The most distinctive residue of this site was an isoleucine on a target strand, which offered a binder both its backbone for hydrogen bonding and its side chain for packing. The target was a ComGF family competence protein from an unclassified Virgibacillus, possibly a single domain of it, and the binder was a 122-residue nanobody. All structures and binding effects described here were computed by a prediction model, not measured in a laboratory.

Target sequence: MLKSISNQSDIHELSIQQFFQHLRNEVMQATDIRIVANKLLLESNGATVSFELYQELIRRQVNGLGHEIYVRGVKDFSLAPLSYGFQIIITSTEGDTFEKDIILYE

Starting nanobody: QVQLQESGGGSVQAGGSLKLSCAASGRTFGDYSMGWFRQAPGQDREFVATISKEGLAHYADSVKGRFTISRDNAKNTGYLQMNSLKPEDTAVYYCAAFTAILTRNPESVDYWGQGTQVTVSS

This is the structural model for those sequences.
């Protein structure tokens, strides 16, 4: 029982860490970066890419269209500008918190 | 509404230095990122440097290591220190205010200053 629960938590953590790595890669290629109401907006190749919390999912859209799911079981998706980039905090529906600073310092 | 006024432009020999200032009027200056763009005759307005309200700075490749952007939110003023100036830096320099963390696109700018001429002679 407990080991099974821990294994699902480990898989969820891996999914979130993969999302952080993917997000970092997209952010590094963007020409504009903006945070509006805890939605991340990136300008890339003439299109607006967004990441947002939607019905316990972190989803990616392009120009406000699409439903590309990156993380499931999300209670909160928080973004905060910093002097060297911005911070992401994800709270899972199980109550676990995952934090990542995206470094944009030159 | 934010109004921006540049100062510090002028003529200088290649290798020289200039410091531009951008005074903002309005109590919301601290709510904006700011930046500098420039336009040479016959060219599009191009990104030079931006600094977020939190202090995150970015630079065009052509000015990295030579220019430094900074801001003093208490004085509602931004600055561009330009060192090792080259003739190709000759342009009208525009102060910009915008809401993104960073932008390289003039279309993302919410407010522009009137511009200040910088001329670098060889």

Numbering runs sequentially along each chain and follows no antibody scheme. At the start, the binder's CDR3 lay along target Thr31 to Ile35, which included that isoleucine, Ile33. CDR2 met the target around Pro81 to Tyr84, Leu104 and Glu106. Each step altered the parent sequence, meaning the best design up to that point.

## Step 1: Positions 101 and 102

In CDR3, Ile101 went to Leu and Leu102 to Ile. Both old residues had packed on target Ile33 and formed backbone hydrogen bonds with it, and Ile101 also touched target Ile35. The predicted effect was stronger binding, so the swap entered the parent sequence.

The backbone bonds survived. Leu101 additionally reached target Pro81, and Ile102 shifted its packing to target Leu104, although binder Thr99 lost its hydrogen bond to target Arg34. Covering more nonpolar surface may have outweighed that loss.

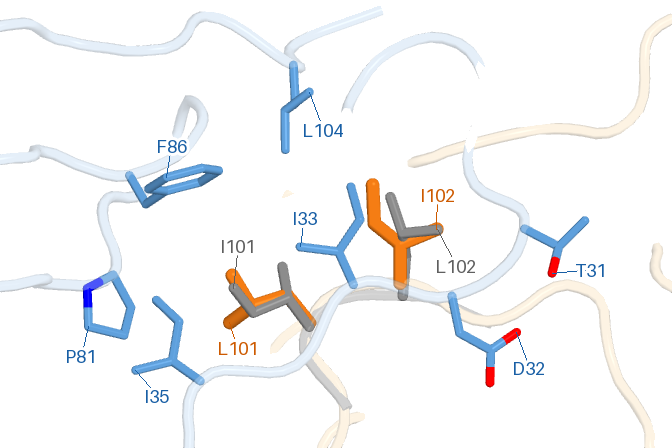
Ile101 to Leu and Leu102 to Ile near target Ile33, Ile35, Pro81 and Leu104, with old side chains gray, new ones orange and target residues blue. The close-ups each come from a single predicted structure, whose polar contacts are dashed; the text goes by what most predictions agree on, which may be fewer bonds.

## Step 2: Positions 54 and 101

Glu54, which rested on target Pro81 and Leu82 from CDR2, went to Met, and Leu101 went to Gly, giving up the side chain against target Ile33, Ile35 and Pro81. With these replacements present, the binder's hold was predicted to loosen greatly.

No reliable pose emerged. Glycine would leave the nonpolar patch uncovered and make the loop more flexible, though Met54 may have contributed.

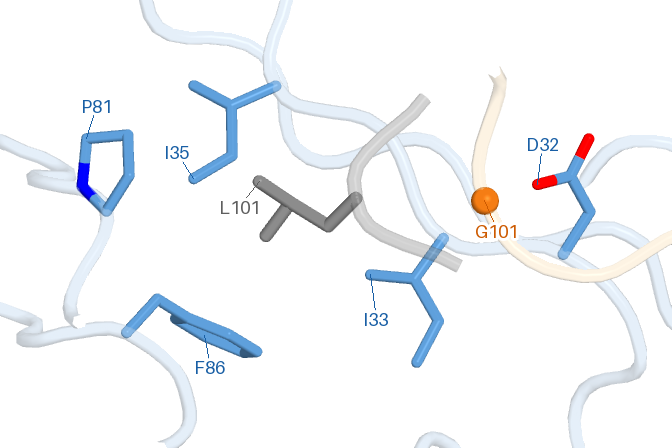
Leu101 to Gly beside target Ile33, Ile35, Pro81 and Phe86.

## Step 3: Positions 57, 101 and 102

The replacements were Ala57 to Val, Leu101 to Asp and Ile102 to Phe. Ala57 had no consistent target contact, while the other two flanked target Ile33, with Ile102 packed on target Leu104. Predicted affinity went down sharply.

The model could not place this variant with confidence. Burying aspartate's charge among hydrocarbon side chains is costly, making it a plausible cause.

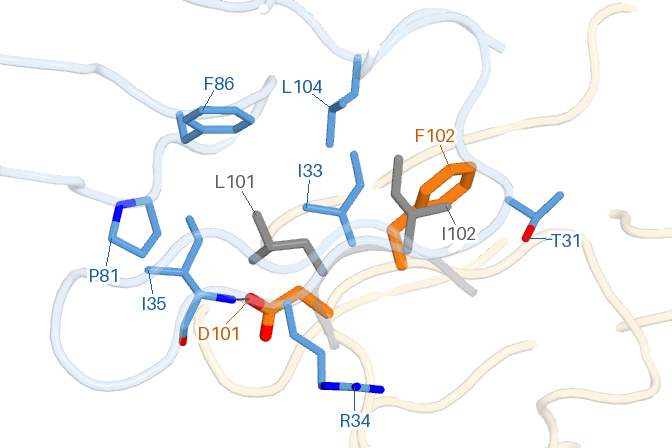
Leu101 to Asp and Ile102 to Phe near target Ile33, Ile35 and Leu104.

## Step 4: Positions 55 and 56

In CDR2, Gly55 went to Arg and Leu56 to Ile. Gly55 had grazed target Ser83, and Leu56 lay against target Ser83, Tyr84, Gly85 and Leu104. Built from the parent sequence, this variant was predicted to be much the weaker binder.

Its position on the target was uncertain. Glycine permits backbone angles that arginine disfavors, and isoleucine branches closer to the backbone than leucine, so either could have distorted the loop.

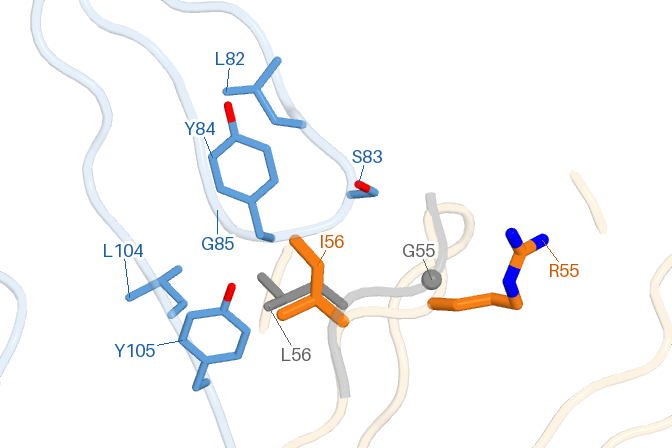
Gly55 to Arg and Leu56 to Ile near target Ser83, Tyr84 and Leu104.

## Step 5: Positions 54 and 101

Glu54 went to Thr and Leu101 to Phe, changing both residues that packed on target Pro81. In brief, the predicted result was far worse.

There was no dependable complex to inspect. Phenylalanine kept position 101 hydrophobic, but its rigid ring may not have fitted, and threonine may have been too short to stand in for Glu54.

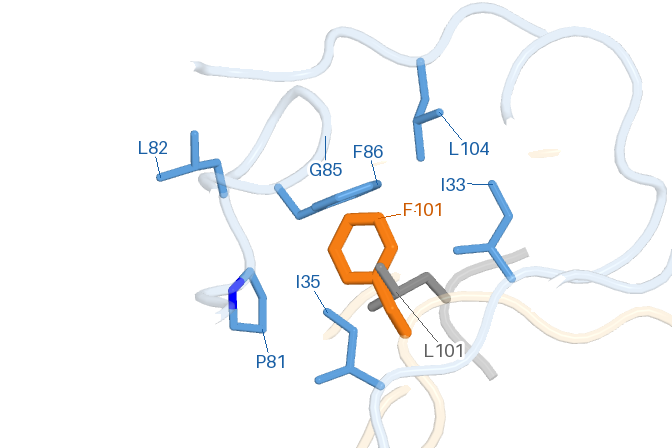
Leu101 to Phe among target Ile33, Ile35, Pro81 and Phe86.

## Step 6: Positions 56 and 101

Leu56 went to Tyr and Leu101 to Met. These leucines had covered target Tyr84 and Leu104, and target Ile33, Ile35 and Pro81, respectively. The expected effect was much weaker binding.

The prediction settled on no trustworthy pose. Methionine is close to leucine in size but unbranched, and tyrosine is considerably larger, so nonpolar character without the matching shape may have been insufficient.

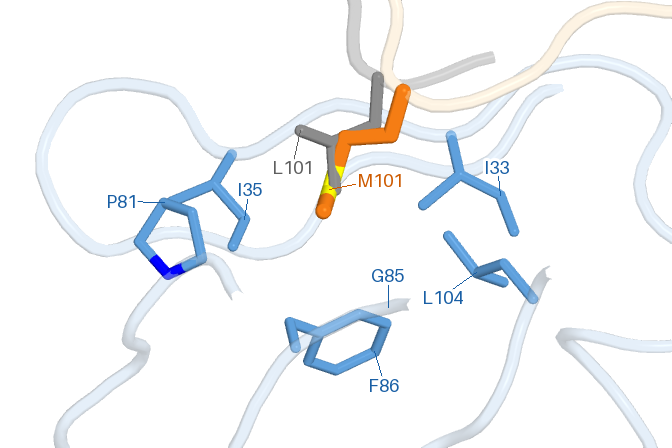
Leu101 to Met near target Ile33, Ile35 and Pro81.

## Step 7: Positions 54 and 56

Glu54 went to Arg and Leu56 to Met, altering the CDR2 side chains that lay along target Pro81 to Gly85. With this pair in place, the binder's hold was expected to loosen severely.

The binding arrangement was unresolved. Arginine reversed the charge at 54, but Glu54 had shown no salt bridge, so altered packing at either position was at least as plausible a cause.

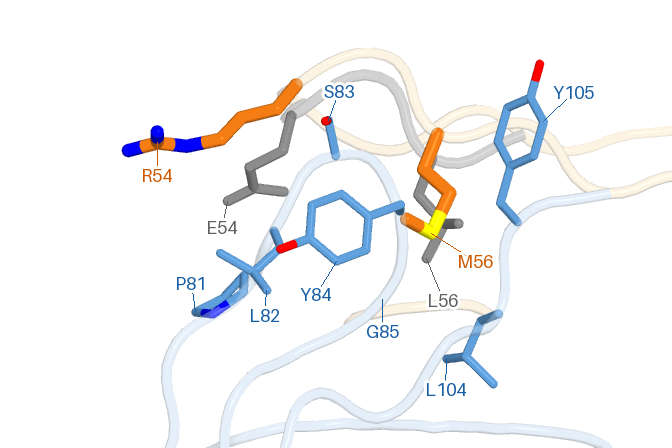
Glu54 to Arg and Leu56 to Met, laid onto the earlier design's pose near target Pro81, Leu82, Tyr84 and Leu104.

## Step 8: Positions 59 and 101

Tyr59, which had no stable target contact in this parent sequence, went to Leu, and Leu101, seated against target Ile33, Ile35 and Pro81, went to Ser. Predicted affinity fell steeply.

No convincing pose was found. Small, polar serine would cover the hydrophobic patch poorly, although losing Tyr59 might also have disturbed the nanobody itself.

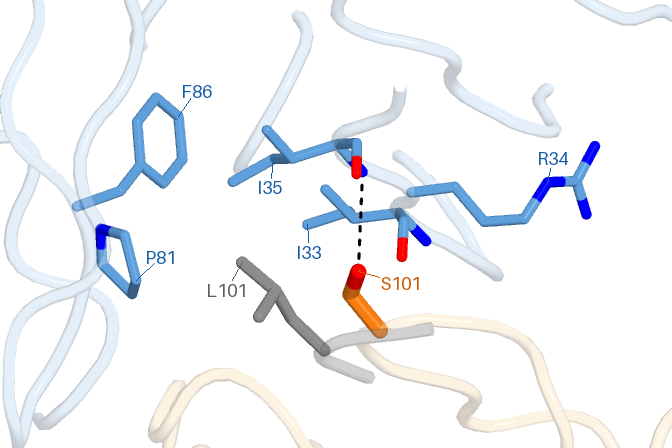
Leu101 to Ser beside target Ile33, Ile35 and Pro81.

## Step 9: Positions 101, 103 and 108

Leu101 went to Met, Thr103 to Ala and Ser108 to Asp. Leu101 had packed on target Ile33 and its neighbors, while Thr103 and Ser108 each hydrogen-bonded to target Asp32. Against the parent sequence, this was predicted to be a far weaker binder.

The model gave no secure placement. Asp108 could have been repelled by target Asp32, and Met101 may have fitted less well than leucine.

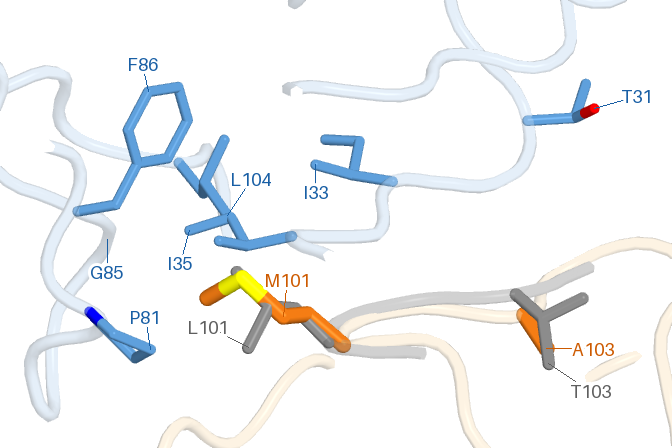
Leu101 to Met and Thr103 to Ala near target Thr31, Ile33 and Ile35.

## Step 10: Positions 56 and 103

Leu56, packed on target Tyr84 and Leu104, went to Tyr, and Thr103, hydrogen-bonded to target Asp32, went to Arg. The computed verdict, put briefly, was much worse.

The pose was again doubtful. Arginine might pair with target Asp32, but it would also approach the like charge of target Arg34, and Tyr56 may have been too bulky.

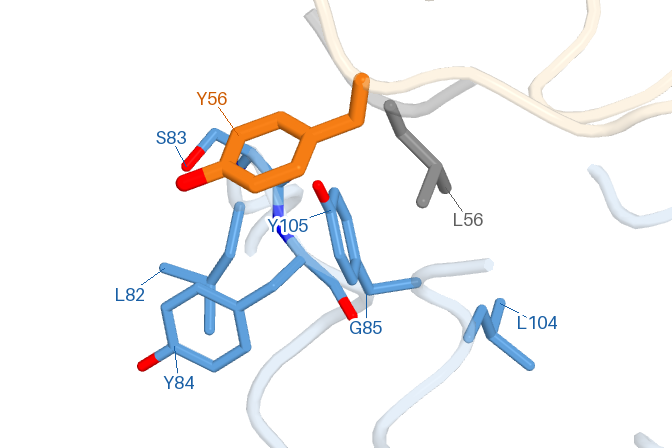
Leu56 to Tyr, laid onto the earlier design's pose near target Ser83, Tyr84 and Leu104.

## Step 11: Positions 58, 100 and 103

His58 went to Thr, Ala100 to Gly and Thr103 to Ile. His58 had packed on and hydrogen-bonded to target Glu106, Ala100 had rested on target Arg34, and Thr103 had bonded to target Asp32. The predicted effect was much stronger binding, and all three replacements joined the parent sequence.

Thr58 kept only the packing on Glu106, Gly100 brushed target Ile33 and Arg34, and Ile103 packed on Asp32 and Arg34. Binder Leu56 gained target Tyr105, and binder Arg104 added hydrogen bonds to target Thr31 and Asp32. Charged side chains have hydrocarbon stems, and covering these may have helped CDR3 settle, though no single replacement could be credited.

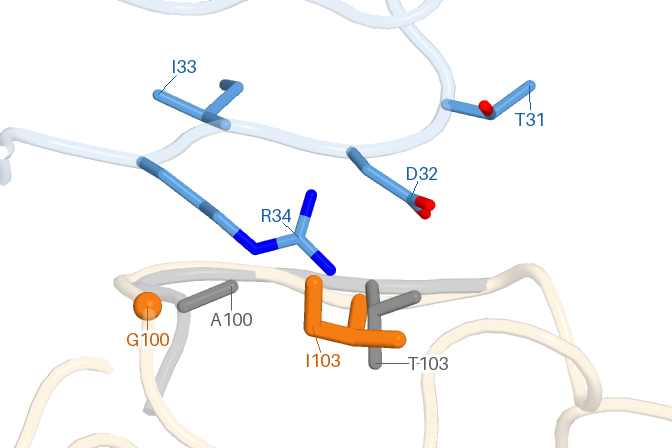
Thr103 to Ile and Ala100 to Gly near target Asp32, Ile33 and Arg34.

## Step 12: Positions 58 and 104

Thr58, against target Glu106, went to Gln, and binder Arg104 went to Tyr. The arginine had packed on target Thr31 and hydrogen-bonded to target Ala30, Thr31 and Asp32. Given these replacements, the modelled hold loosened greatly.

No credible pose remained. Tyrosine probably could not reproduce arginine's reach and hydrogen bonding to the target backbone, though Gln58 may have shared the blame.

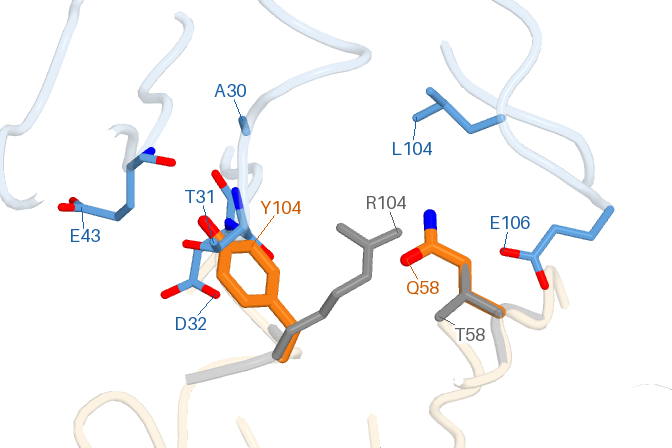
Arg104 to Tyr and Thr58 to Gln, laid onto the earlier design's pose near target Ala30, Thr31 and Glu106.

## Step 13: Positions 56 and 108

Leu56, now packed on target Tyr84, Leu104 and Tyr105, went to Gly, and Ser108, hydrogen-bonded to target Asp32, went to Ile. Predicted affinity dropped a long way.

Gly56 only skimmed target Ser83 and Tyr105, while Ile108 packed on Asp32. Binder Leu101 and Ile102 gained contacts with target Leu104 and Tyr105, but binder Tyr59 lost a backbone bond to target Glu106, and binder Arg104 lost bonds to target Ala30 and Thr31. This suggested that the binder had shifted, perhaps for lack of Leu56's support.

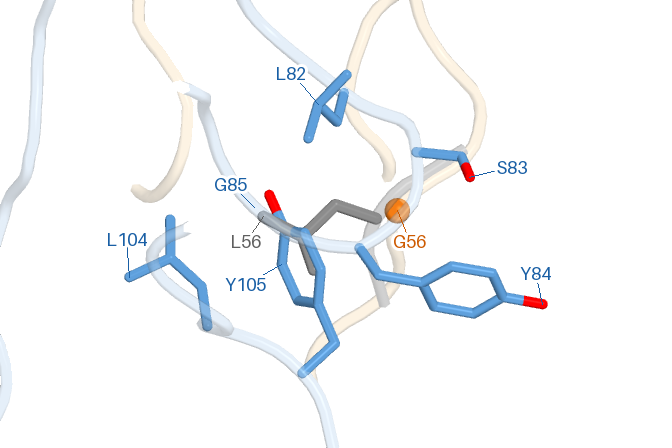
Leu56 to Gly beside target Ser83, Tyr84, Leu104 and Tyr105.

## Step 14: Positions 55, 56 and 102

Gly55 went to Thr, Leu56 to Met and Ile102 to Phe. Gly55 had lightly touched target Ser83, and the other two shared target Leu104, with Ile102 also against target Ile33. This offshoot of the parent sequence was predicted to bind far more weakly.

It could not be positioned reliably. Reshaping both side chains around Leu104 may have spoiled their fit, or threonine may have strained CDR2.

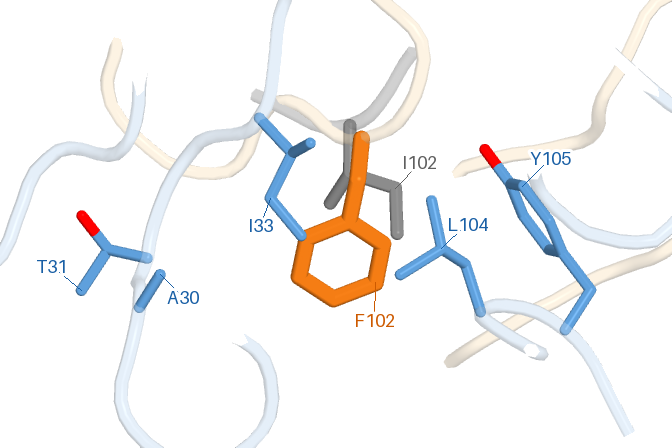
Ile102 to Phe near target Ile33, Leu104 and Tyr105.

## Step 15: Positions 56 and 58

Leu56, on target Tyr84, Leu104 and Tyr105, went to Phe, and Thr58, on target Glu106, went back to His. The predicted result could be summed up as far worse.

The model offered no firm pose. Histidine had been accommodated earlier, which cast suspicion on Phe56, but the reversion could also have undone part of the gain from step 11.

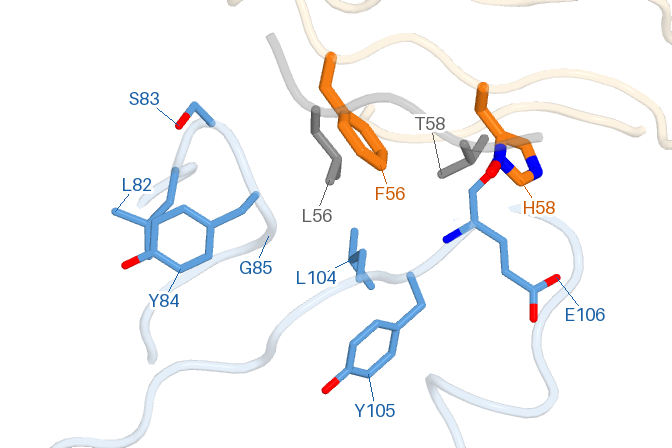
Leu56 to Phe and Thr58 to His near target Tyr84, Leu104, Tyr105 and Glu106.

## Step 16: Positions 99 and 108

Thr99, in marginal contact with target Arg34, went to Asp, and Ser108, hydrogen-bonded to target Asp32, went to Gly. The computed effect was stronger binding, and both replacements were carried into the parent sequence.

Asp99 and Gly108 only grazed those same partners, and binder Arg104 lost its backbone-to-backbone bond with target Thr31. The contacts did not explain the gain. Attraction between Asp99 and Arg34 was possible, but no salt bridge appeared.

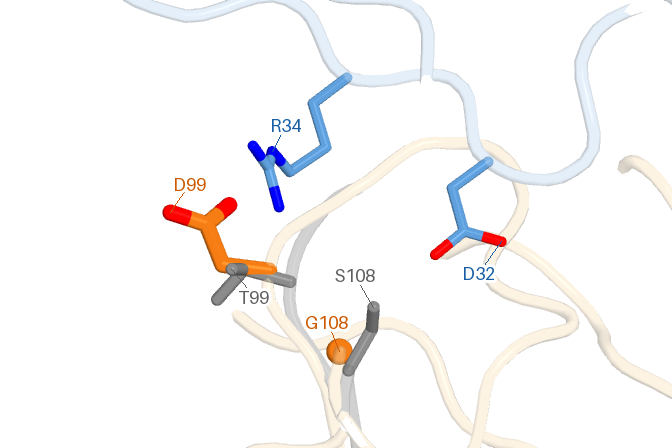
Thr99 to Asp and Ser108 to Gly near target Arg34 and Asp32.

## Step 17: Positions 54, 103 and 104

Glu54 went to Ile, Ile103 to Trp and Arg104 to His. Glu54 had packed on target Pro81 and Leu82, and Ile103 on target Asp32 and Arg34. Arg104 had bonded to target Ala30, Thr31 and Asp32, and by now also formed a salt bridge with target Glu106. With all three replaced, the hold was predicted to slacken drastically.

The complex was too uncertain to read. Tryptophan may have crowded the strand, and histidine, shorter and usually neutral, would struggle to keep the salt bridge.

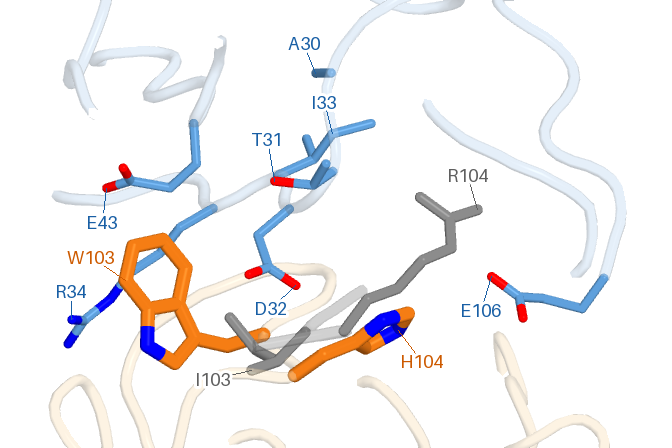
Arg104 to His and Ile103 to Trp near target Thr31, Asp32, Arg34 and Glu106.

## Step 18: Positions 56, 102 and 104

Leu56 went to Phe, Ile102 to Leu and Arg104 to His. The first two had both packed on target Leu104, while the arginine linked target Ala30 and Thr31 with Glu106. Predicted affinity went down heavily.

Phe56 kept target Ser83, Tyr84 and Leu104 but lost Tyr105, and Leu102 moved from Leu104 to target Asp32 and Ile33. His104 bonded only through its backbone, with no salt bridge, and binder Tyr59 lost its bond to Glu106. The loss of modelled contacts along target Leu104 to Glu106 probably contributed.

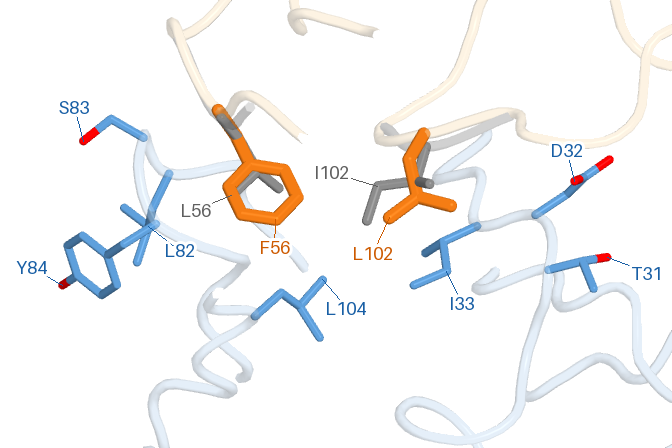
Leu56 to Phe and Ile102 to Leu near target Asp32, Ile33, Tyr84 and Leu104.

## What the predictions favored

The best design came from step 16. It carried Thr58, Asp99, Gly100, Leu101, Ile102, Ile103 and Gly108, had a confidently modelled interface, and was predicted to bind far better than the start.

Final nanobody: QVQLQESGGGSVQAGGSLKLSCAASGRTFGDYSMGWFRQAPGQDREFVATISKEGLATYADSVKGRFTISRDNAKNTGYLQMNSLKPEDTAVYYCAAFDGLIIRNPEGVDYWGQGTQVTVSS

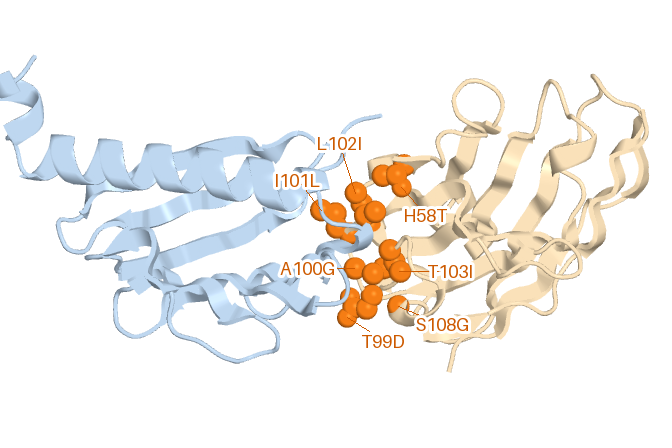
The whole final complex, with the target pale blue, the binder pale orange and side chains that differ from the start as orange spheres.

The predictions favored a CDR3 whose backbone paired with target Ile33 and whose side chains were branched and aliphatic: Leu101 on target Ile33 and Phe86, Ile102 on target Leu104, and Ile103 across target Asp32 and Arg34. Polar contacts followed, with the long, positive Arg104 reaching the target's Ala30 and Thr31 backbone and Glu106, and binder Asn105 bonding to target Thr31 and Asp32. In CDR2, they favored Glu54 on target Pro81 and Leu82, Leu56 on target Ser83, Tyr84, Leu104 and Tyr105, and a compact Thr58 beside target Glu106, which also bonded to the backbone of binder Tyr59.

Because replacements always came in groups, individual preferences remained inferences. Hydroxyl bonds from binder positions 103 and 108 to target Asp32 appeared dispensable. The predictions argued against replacing binder Glu54, Gly55, Leu56 or Arg104, against small, polar or unbranched side chains at 101, and against aromatic rings at 56 or anywhere from 101 to 104.